# Mutating a minibinder against a 2Fe-2S cluster binding protein

The target was a 2Fe-2S iron-sulfur cluster binding domain-containing protein from Actinomycetota.

Target sequence: MSLVHVDPIGIDLEVAAGETVMAAARAAGYGWPTVCDASASCGTCVSIVKDGADNCGEMPDDERETLARTLVPLDGQRRLACRLTVTGPVTLSKRGVHVADSSAT

Starting binder sequence: SRLMRMMAEAERLILRLYAMVVSMAPADKRAQREVRAFGEEIARRLPEIKRLANRSNYRRYEKLRDMFAGTVHLAAIRTGNEEFLELLDGQ

The predicted pose of the binder on its target:
Amino acid sequence: MSLVHVDPIGIDLEVAAGETVMAAARAAGYGWPTVCDASASCGTCVSIVKDGADNCGEMPDDERETLARTLVPLDGQRRLACRLTVTGPVTLSKRGVHVADSSAT
Amino acid sequence: SRLMRMMAEAERLILRLYAMVVSMAPADKRAQREVRAFGEEIARRLPEIKRLANRSNYRRYEKLRDMFAGTVHLAAIRTGNEEFLELLDGQ
């Protein structure tokens, strides 16, 4: 388990080894801004790594292709939350992360 | 119903916004202004949809809000222009 801190909402997510940040957020009851719903095709789940870049898992090919196609810098600090795995503490910046309304069921 | 049509139209506008964001050159200030102006129309519609949503369709509103926020944040990241994030004020 690694802690991922998300600003500006100010939450800490417990992310298991091999779990994506977006999956962990959803499991914890948070919504993550996205158009393509975790298919890594649209780039809208992109987040900025403010701290802990060395703890971010290797960028898979589909993530790299989407960032390149959308002209987002491939600098390791911009990562798709739907593909980002972690091996230690990370701090992310992503506007629009929010508590999901669980009453929809 | 009227709400369902409002939601479908908002979704179409958000997807058009996404297309505009990914097609604009990141340094093109005129394109940035046009994209922001288009985003302002969507930003006006979402609060009305939220107000009219009920228990059975609130999750669809949340999906629209997430799609809009993700698209706006991508625009800010691509361009370095954080003024795009003002579209999310009040969302």
């Amino acid at each position: 388990m690694s802690l991922v801190h998300v600003d500006p909402i100010g939450i800490d997510l417990e992310v298991a080894a091999g779990e994506t940040v977006m999956a962990a957020a959803r499991a914890a009851g948070y919504g993550w801004p996205t158009v393509c719903d975790a298919s890594a095709s649209c780039g809208t789940c992109v987040s900025i790594v403010k701290d802990g870049a060395d703890n971010c898992g290797e960028m898979p090919d589909d993530e790299r292709e989407t960032l390149a196609r959308t002209l987002v810098p491939l600098d390791g600090q911009r990562r798709l939350a739907c593909r980002l795995t972690v091996t230690g503490p990370v701090t992310l910046s992503k506007r629009g992360v929010h508590v999901a309304d669980s009453s929809a069921t | 119903s009227r709400l369902m049509r409002m939601m479908a139209e908002a979704e179409r506008l958000i997807l058009r916004l996404y297309a505009m964001v990914v097609s604009m050159a990141p340094a093109d200030k005129r394109a940035q202004r046009e994209v922001r102006a288009f985003g302002e129309e969507i930003a006006r519609r979402l609060p009305e949809i939220k107000r009219l949503a009920n228990r059975s369709n609130y999750r669809r509103y949340e999906k629209l809000r997430d799609m809009f926020a993700g698209t706006v944040h991508l625009a800010a990241i691509r361009t370095g222009n954080e003024e795009f994030l003002e579209l999310l004020d009040g969302q």

Structures and effects alike were computed rather than measured, with each effect coming from a comparison of predicted interfaces.

1. R78I, in the binder's third helix, had a large positive predicted effect. The arginine had rested against target T70 and hydrogen-bonded to its backbone; isoleucine kept the packing without the bond. Elsewhere, binder E62 gained contact with target A100 and no longer sat close to the like charge of target D101, while binder D66 settled against target H98. A compact nonpolar side chain probably suited this spot better than a long, charged one. This variant became the incumbent, the best design so far and the base for further mutation.

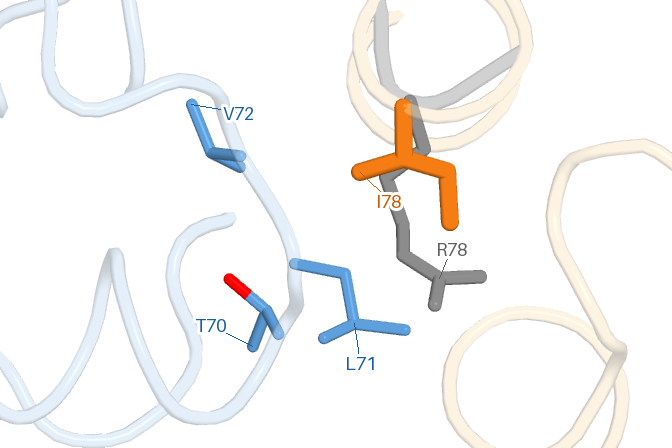
R78I beside target T70, L71 and V72, with the old side chain in gray, the new one in orange and target residues in blue. Here and below, any dashes link polar atoms that lie close in one sampled model; only those that persist from model to model count as bonds in the text.

2. I77V, one residue earlier in the helix, weakened predicted binding. In the incumbent, the isoleucine lay across a hydrophobic patch formed by target V46, I48 and V72. Valine, shorter by one carbon, reached only V72. Nearby contacts also shifted, with the hydrogen bond from binder H73 moving from the backbone of target R95 to that of V46. The patch appeared to need the reach of isoleucine, which was retained.

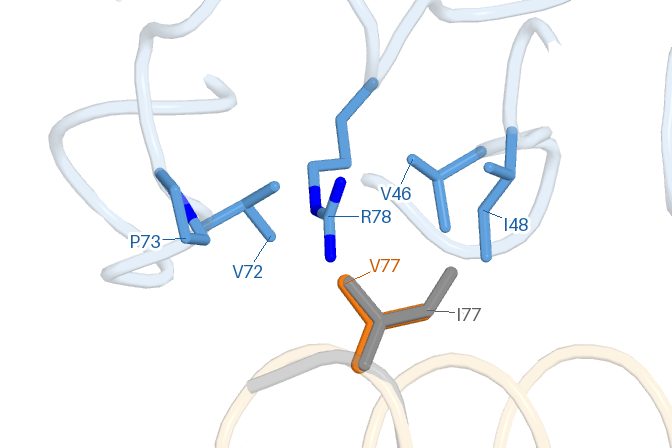
I77V with target V46, I48, V72, P73 and R78.

3. With L74H, also in helix 3, predicted binding was much weaker than the incumbent's. Leucine had lain against target G43 and T44. Histidine did so too and added hydrogen bonds to the backbone of target G43 and T70, but binder I77 lost touch with target V72. A polar group gives up bonds to water on entering an interface, and the new bonds may not have repaid that cost and the disturbed packing. Leucine stayed.

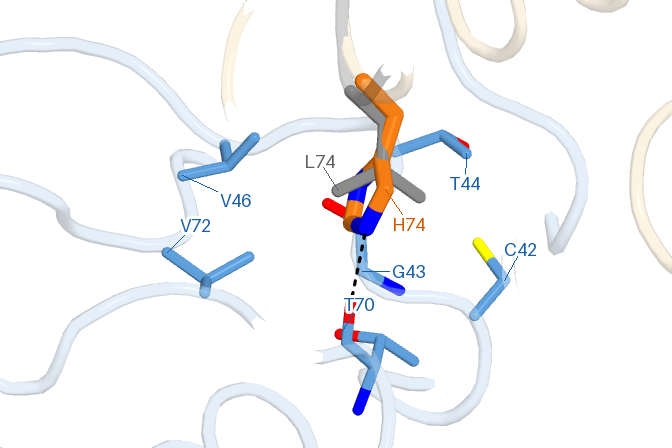
L74H among target residues including G43, T44, T70 and V72.

4. A69T left predicted binding essentially unchanged. Alanine and threonine both sat against target P33, so the larger side chain found no new partner from this part of helix 3. Binder E62 lost its contact with target A100, and binder D89 its salt bridge to target R95, at no evident net cost. The position seemed to tolerate a little extra bulk, but the mutation was not carried forward.

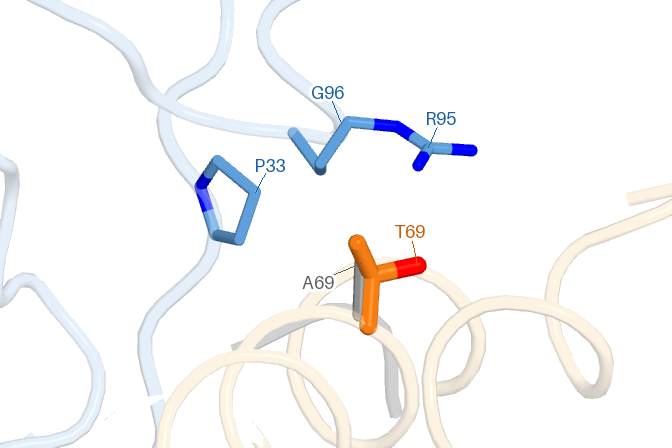
A69T shown with target P33, R95 and G96.

5. The predicted effect of L85Y, in helix 4, was negative. Tyrosine leaned on target R95 as leucine had, but R95 lost both its salt bridge with binder D89 and its backbone hydrogen bond with binder H73. The bulkier ring may have upset the arrangement around that arginine, so that one contact was preserved at the expense of its neighbours. The incumbent kept L85.

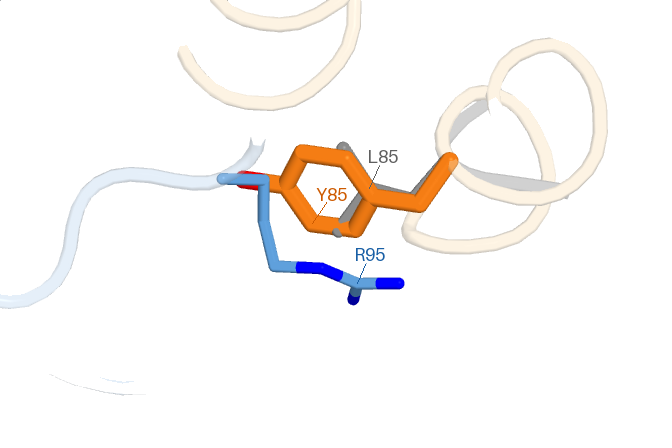
L85Y next to target R95.

6. E62V, early in helix 3, gave weaker predicted binding. The glutamate had run alongside target A100 and D101 and formed a hydrogen bond with the D101 backbone, whereas valine only grazed target H98. An acidic residue near another acid can look like a liability, but here its length and ability to accept a hydrogen bond probably outweighed any repulsion. The variant was set aside.

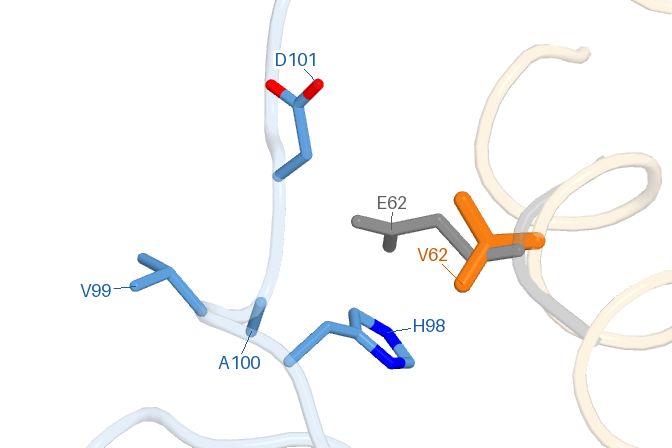
E62V by the target loop from H98 to D101.

7. D89A, in the binder's C-terminal loop, had a large negative predicted effect. Aspartate had formed a salt bridge with target R95, while alanine made no lasting contact with the target. R95 also lost its packing with binder L85 and its backbone hydrogen bond with binder H73, and binder E62 again lay near the negative charge of target D101. Since the salt bridge had vanished harmlessly with A69T, these wider changes may have contributed to the drop. D89 was kept.

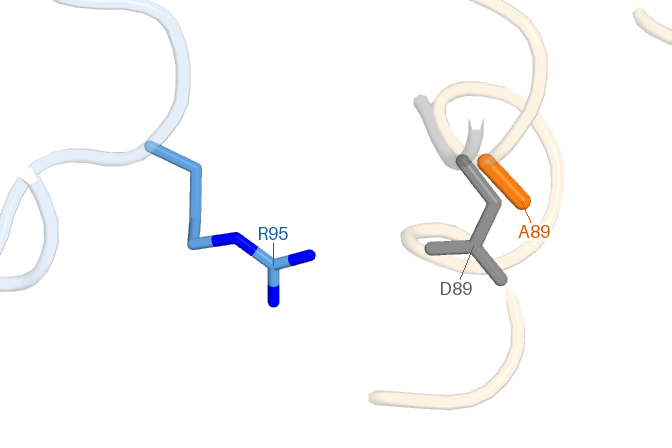
D89A and target R95.

8. Predicted binding became far weaker with Y18A, in helix 1. The tyrosine had covered target C42 and T44 and hydrogen-bonded to the C42 backbone. With alanine, the prediction yielded no reliable bound arrangement, so there were no new contacts to interpret. The tyrosine plausibly served as an anchor, combining a broad ring with a polar tip, and it remained in the incumbent.

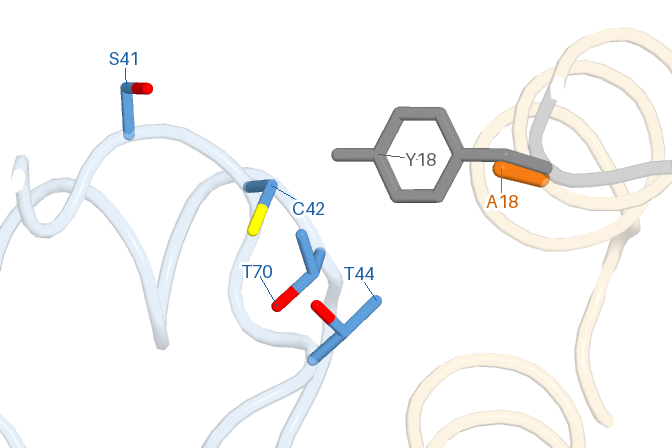
Y18A with target S41, C42, T44 and T70.

9. E62L came out with weaker predicted binding than the incumbent. Leucine rested on target H98, giving up the glutamate's contacts with target A100 and D101, including the backbone hydrogen bond. Binder H73 also lost its bond to the target R95 backbone. Taken with E62V, this suggested that nonpolar contact at H98 was a poor substitute for a polar hold farther along the target loop. Glutamate stayed.

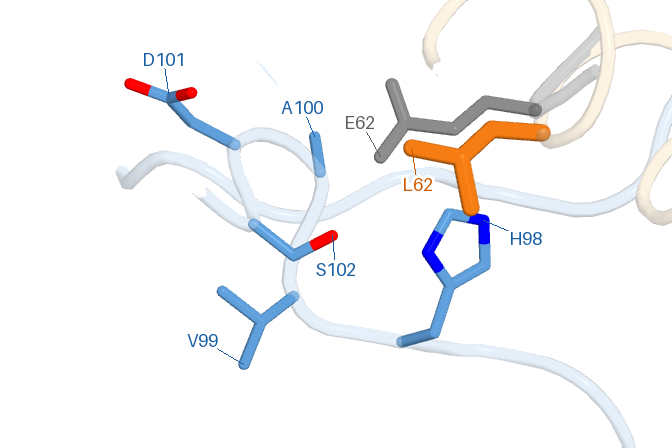
E62L alongside target residues H98 through S102.

10. For L88W, in helix 4, the predicted effect was negative. Leucine had only brushed target R95, and tryptophan made fuller contact, with target G96. However, binder E62 lost its packing against target D101, binder D66 its packing against target H98, and binder H73 its bond to the target R95 backbone. The large ring may have shifted how this whole target loop met the binder, and it was not adopted.

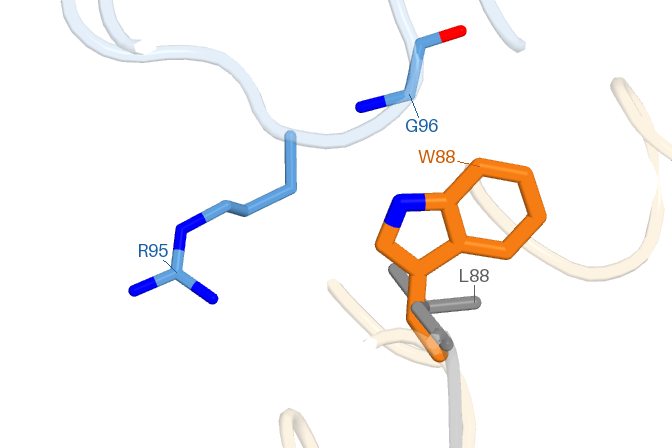
L88W near target R95 and G96.

11. L88Y also weakened predicted binding. Like tryptophan, tyrosine exchanged the leucine's glancing contact with target R95 for a place against G96. Binder H73 again lost its bond to the R95 backbone, and binder E62 no longer nestled against target A100 or D101. Similar losses with both aromatic residues supported the inference that bulk here disturbed more useful contacts elsewhere. L88 was retained.

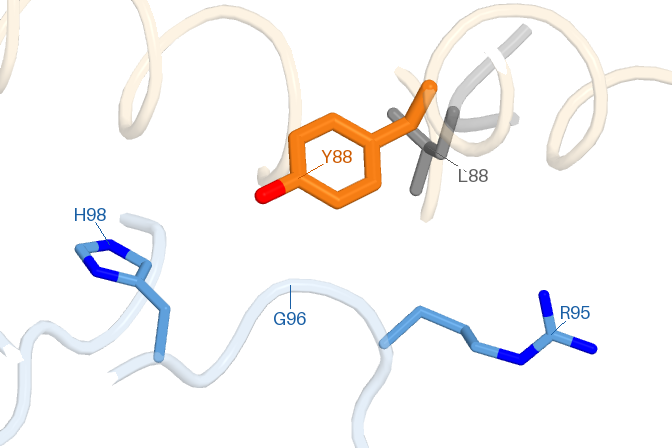
L88Y near target R95, G96 and H98.

12. R65Q, in helix 3, made predicted binding stronger. Arginine had lain against target H98 and hydrogen-bonded to it, yet glutamine had no consistent partner on the target. Binder E62 took up packing against H98 as binder D66 gave it up, and binder H73 lost a hydrogen bond to target K94. These contacts did not readily explain the gain. The variant, carrying R65Q/R78I, became the incumbent.

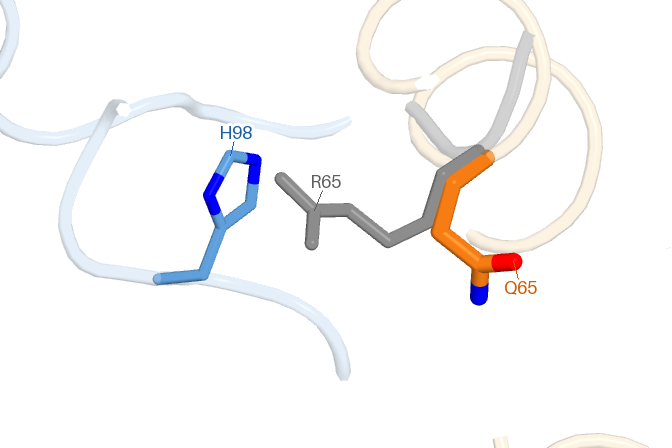
R65Q beside target H98.

13. Made on that new incumbent, M67A had a negative predicted effect. Both methionine and alanine touched target V35 from helix 3, and binder H73 even recovered its hydrogen bond to target K94, so no lost partner accounted for the result. Methionine's long, flexible side chain presumably covered the valine more fully than a methyl group could. M67 stayed.

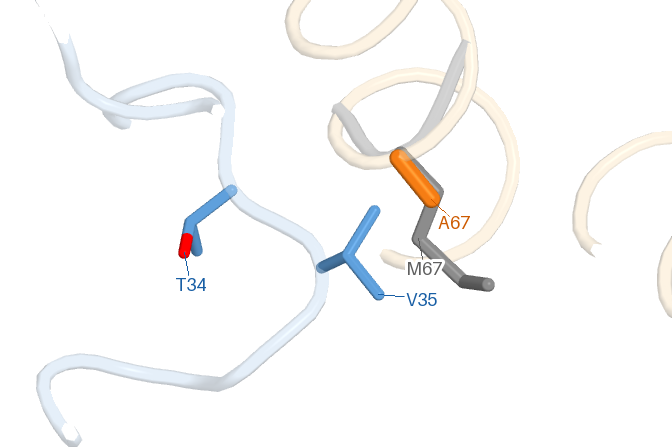
M67A with target T34 and V35.

14. The predicted effect of H73E, in helix 3, was positive. Histidine had sat against target K94 and R95 and hydrogen-bonded to the R95 backbone. Glutamate preserved all of this and added a salt bridge with K94, although the one between binder D89 and target R95 was lost. Placing a negative charge beside these basic residues probably drove the gain. The incumbent became R65Q/H73E/R78I.

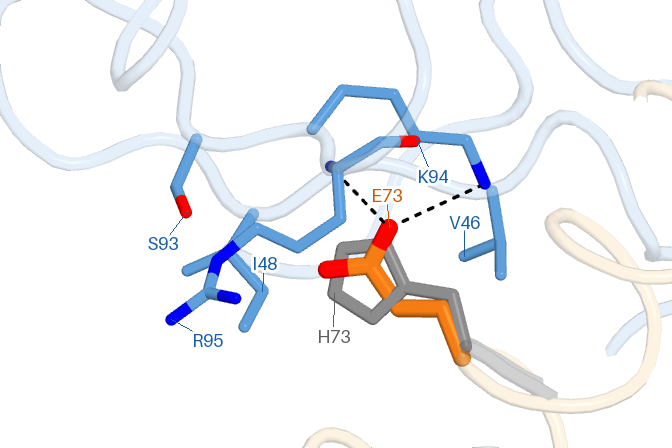
H73E with target V46, I48, S93, K94 and R95.

15. R59H, near the start of helix 3, made no appreciable difference to predicted binding. Arginine had only skimmed target D101 and T105, while histidine hydrogen-bonded to D101 and lay against both D101 and target S103. These contacts were near the target's C-terminus, where a possibly mobile, exposed chain might offer little reward for them. The incumbent kept R59.

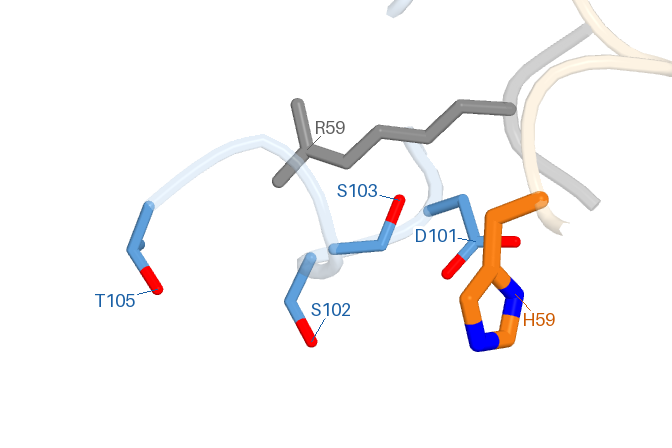
R59H by target D101, S102, S103 and T105.

16. I78E led to much weaker predicted binding. Isoleucine had rested on target T70; glutamate lay against target L71 instead, and binder L74 picked up contact with T70. The carboxylate found no salt bridge or hydrogen bond on the target. Both arginine and glutamate fared far worse than isoleucine here, suggesting a preference for a nonpolar side chain over a charge of either sign. Isoleucine was kept.

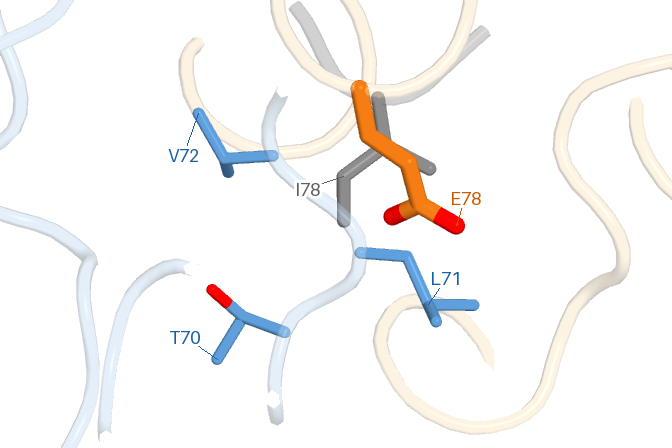
I78E beside target T70, L71 and V72.

The best design overall was R65Q/H73E/R78I, which had a confidently modelled interface and much stronger predicted binding than the starting binder.

Final binder sequence: SRLMRMMAEAERLILRLYAMVVSMAPADKRAQREVRAFGEEIARRLPEIKRLANRSNYRRYEKLQDMFAGTVELAAIITGNEEFLELLDGQ

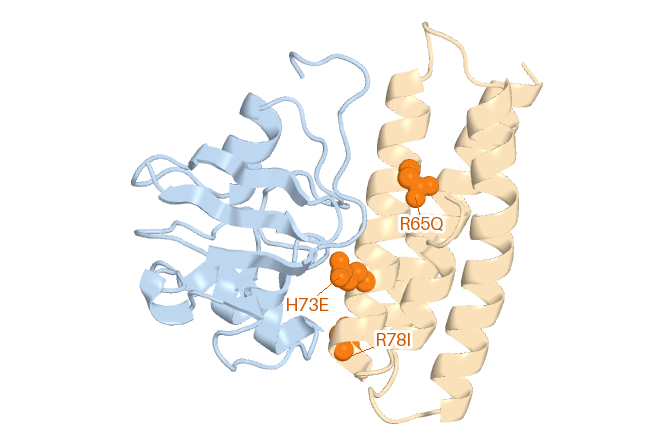
The whole final complex, with the target in pale blue, the binder in pale orange and the side chains changed by R65Q/H73E/R78I as orange spheres.

Against this target, the predictions favored an interface carried mainly by binder helix 3, supported from helix 1 by Y18 at target C42 and T44. They favored nonpolar side chains of sufficient reach at the packing positions: binder M67 on target V35, L74 on target G43, I77 across target V46, I48 and V72, and I78 on target T70. Glutamate was preferred at binder position 62, which bonded to the target D101 backbone, and at 73, which paired with target K94. In the binder, glutamine did better than arginine at 65, and aspartate far better than alanine at 89, although neither held a steady target contact in the final model. Binder P26, Y58 and D66 also met the target, but their preferences went untested.

The predictions disfavored shortening binder Y18, M67 or I77, placing histidine at 74 or a charge at 78, replacing E62 with a nonpolar residue, and putting aromatic rings in place of the leucines at 85 and 88. A new hydrogen bond or contact did not by itself mean stronger predicted binding, and had to be weighed against the chemistry of the site and whatever its neighbours lost.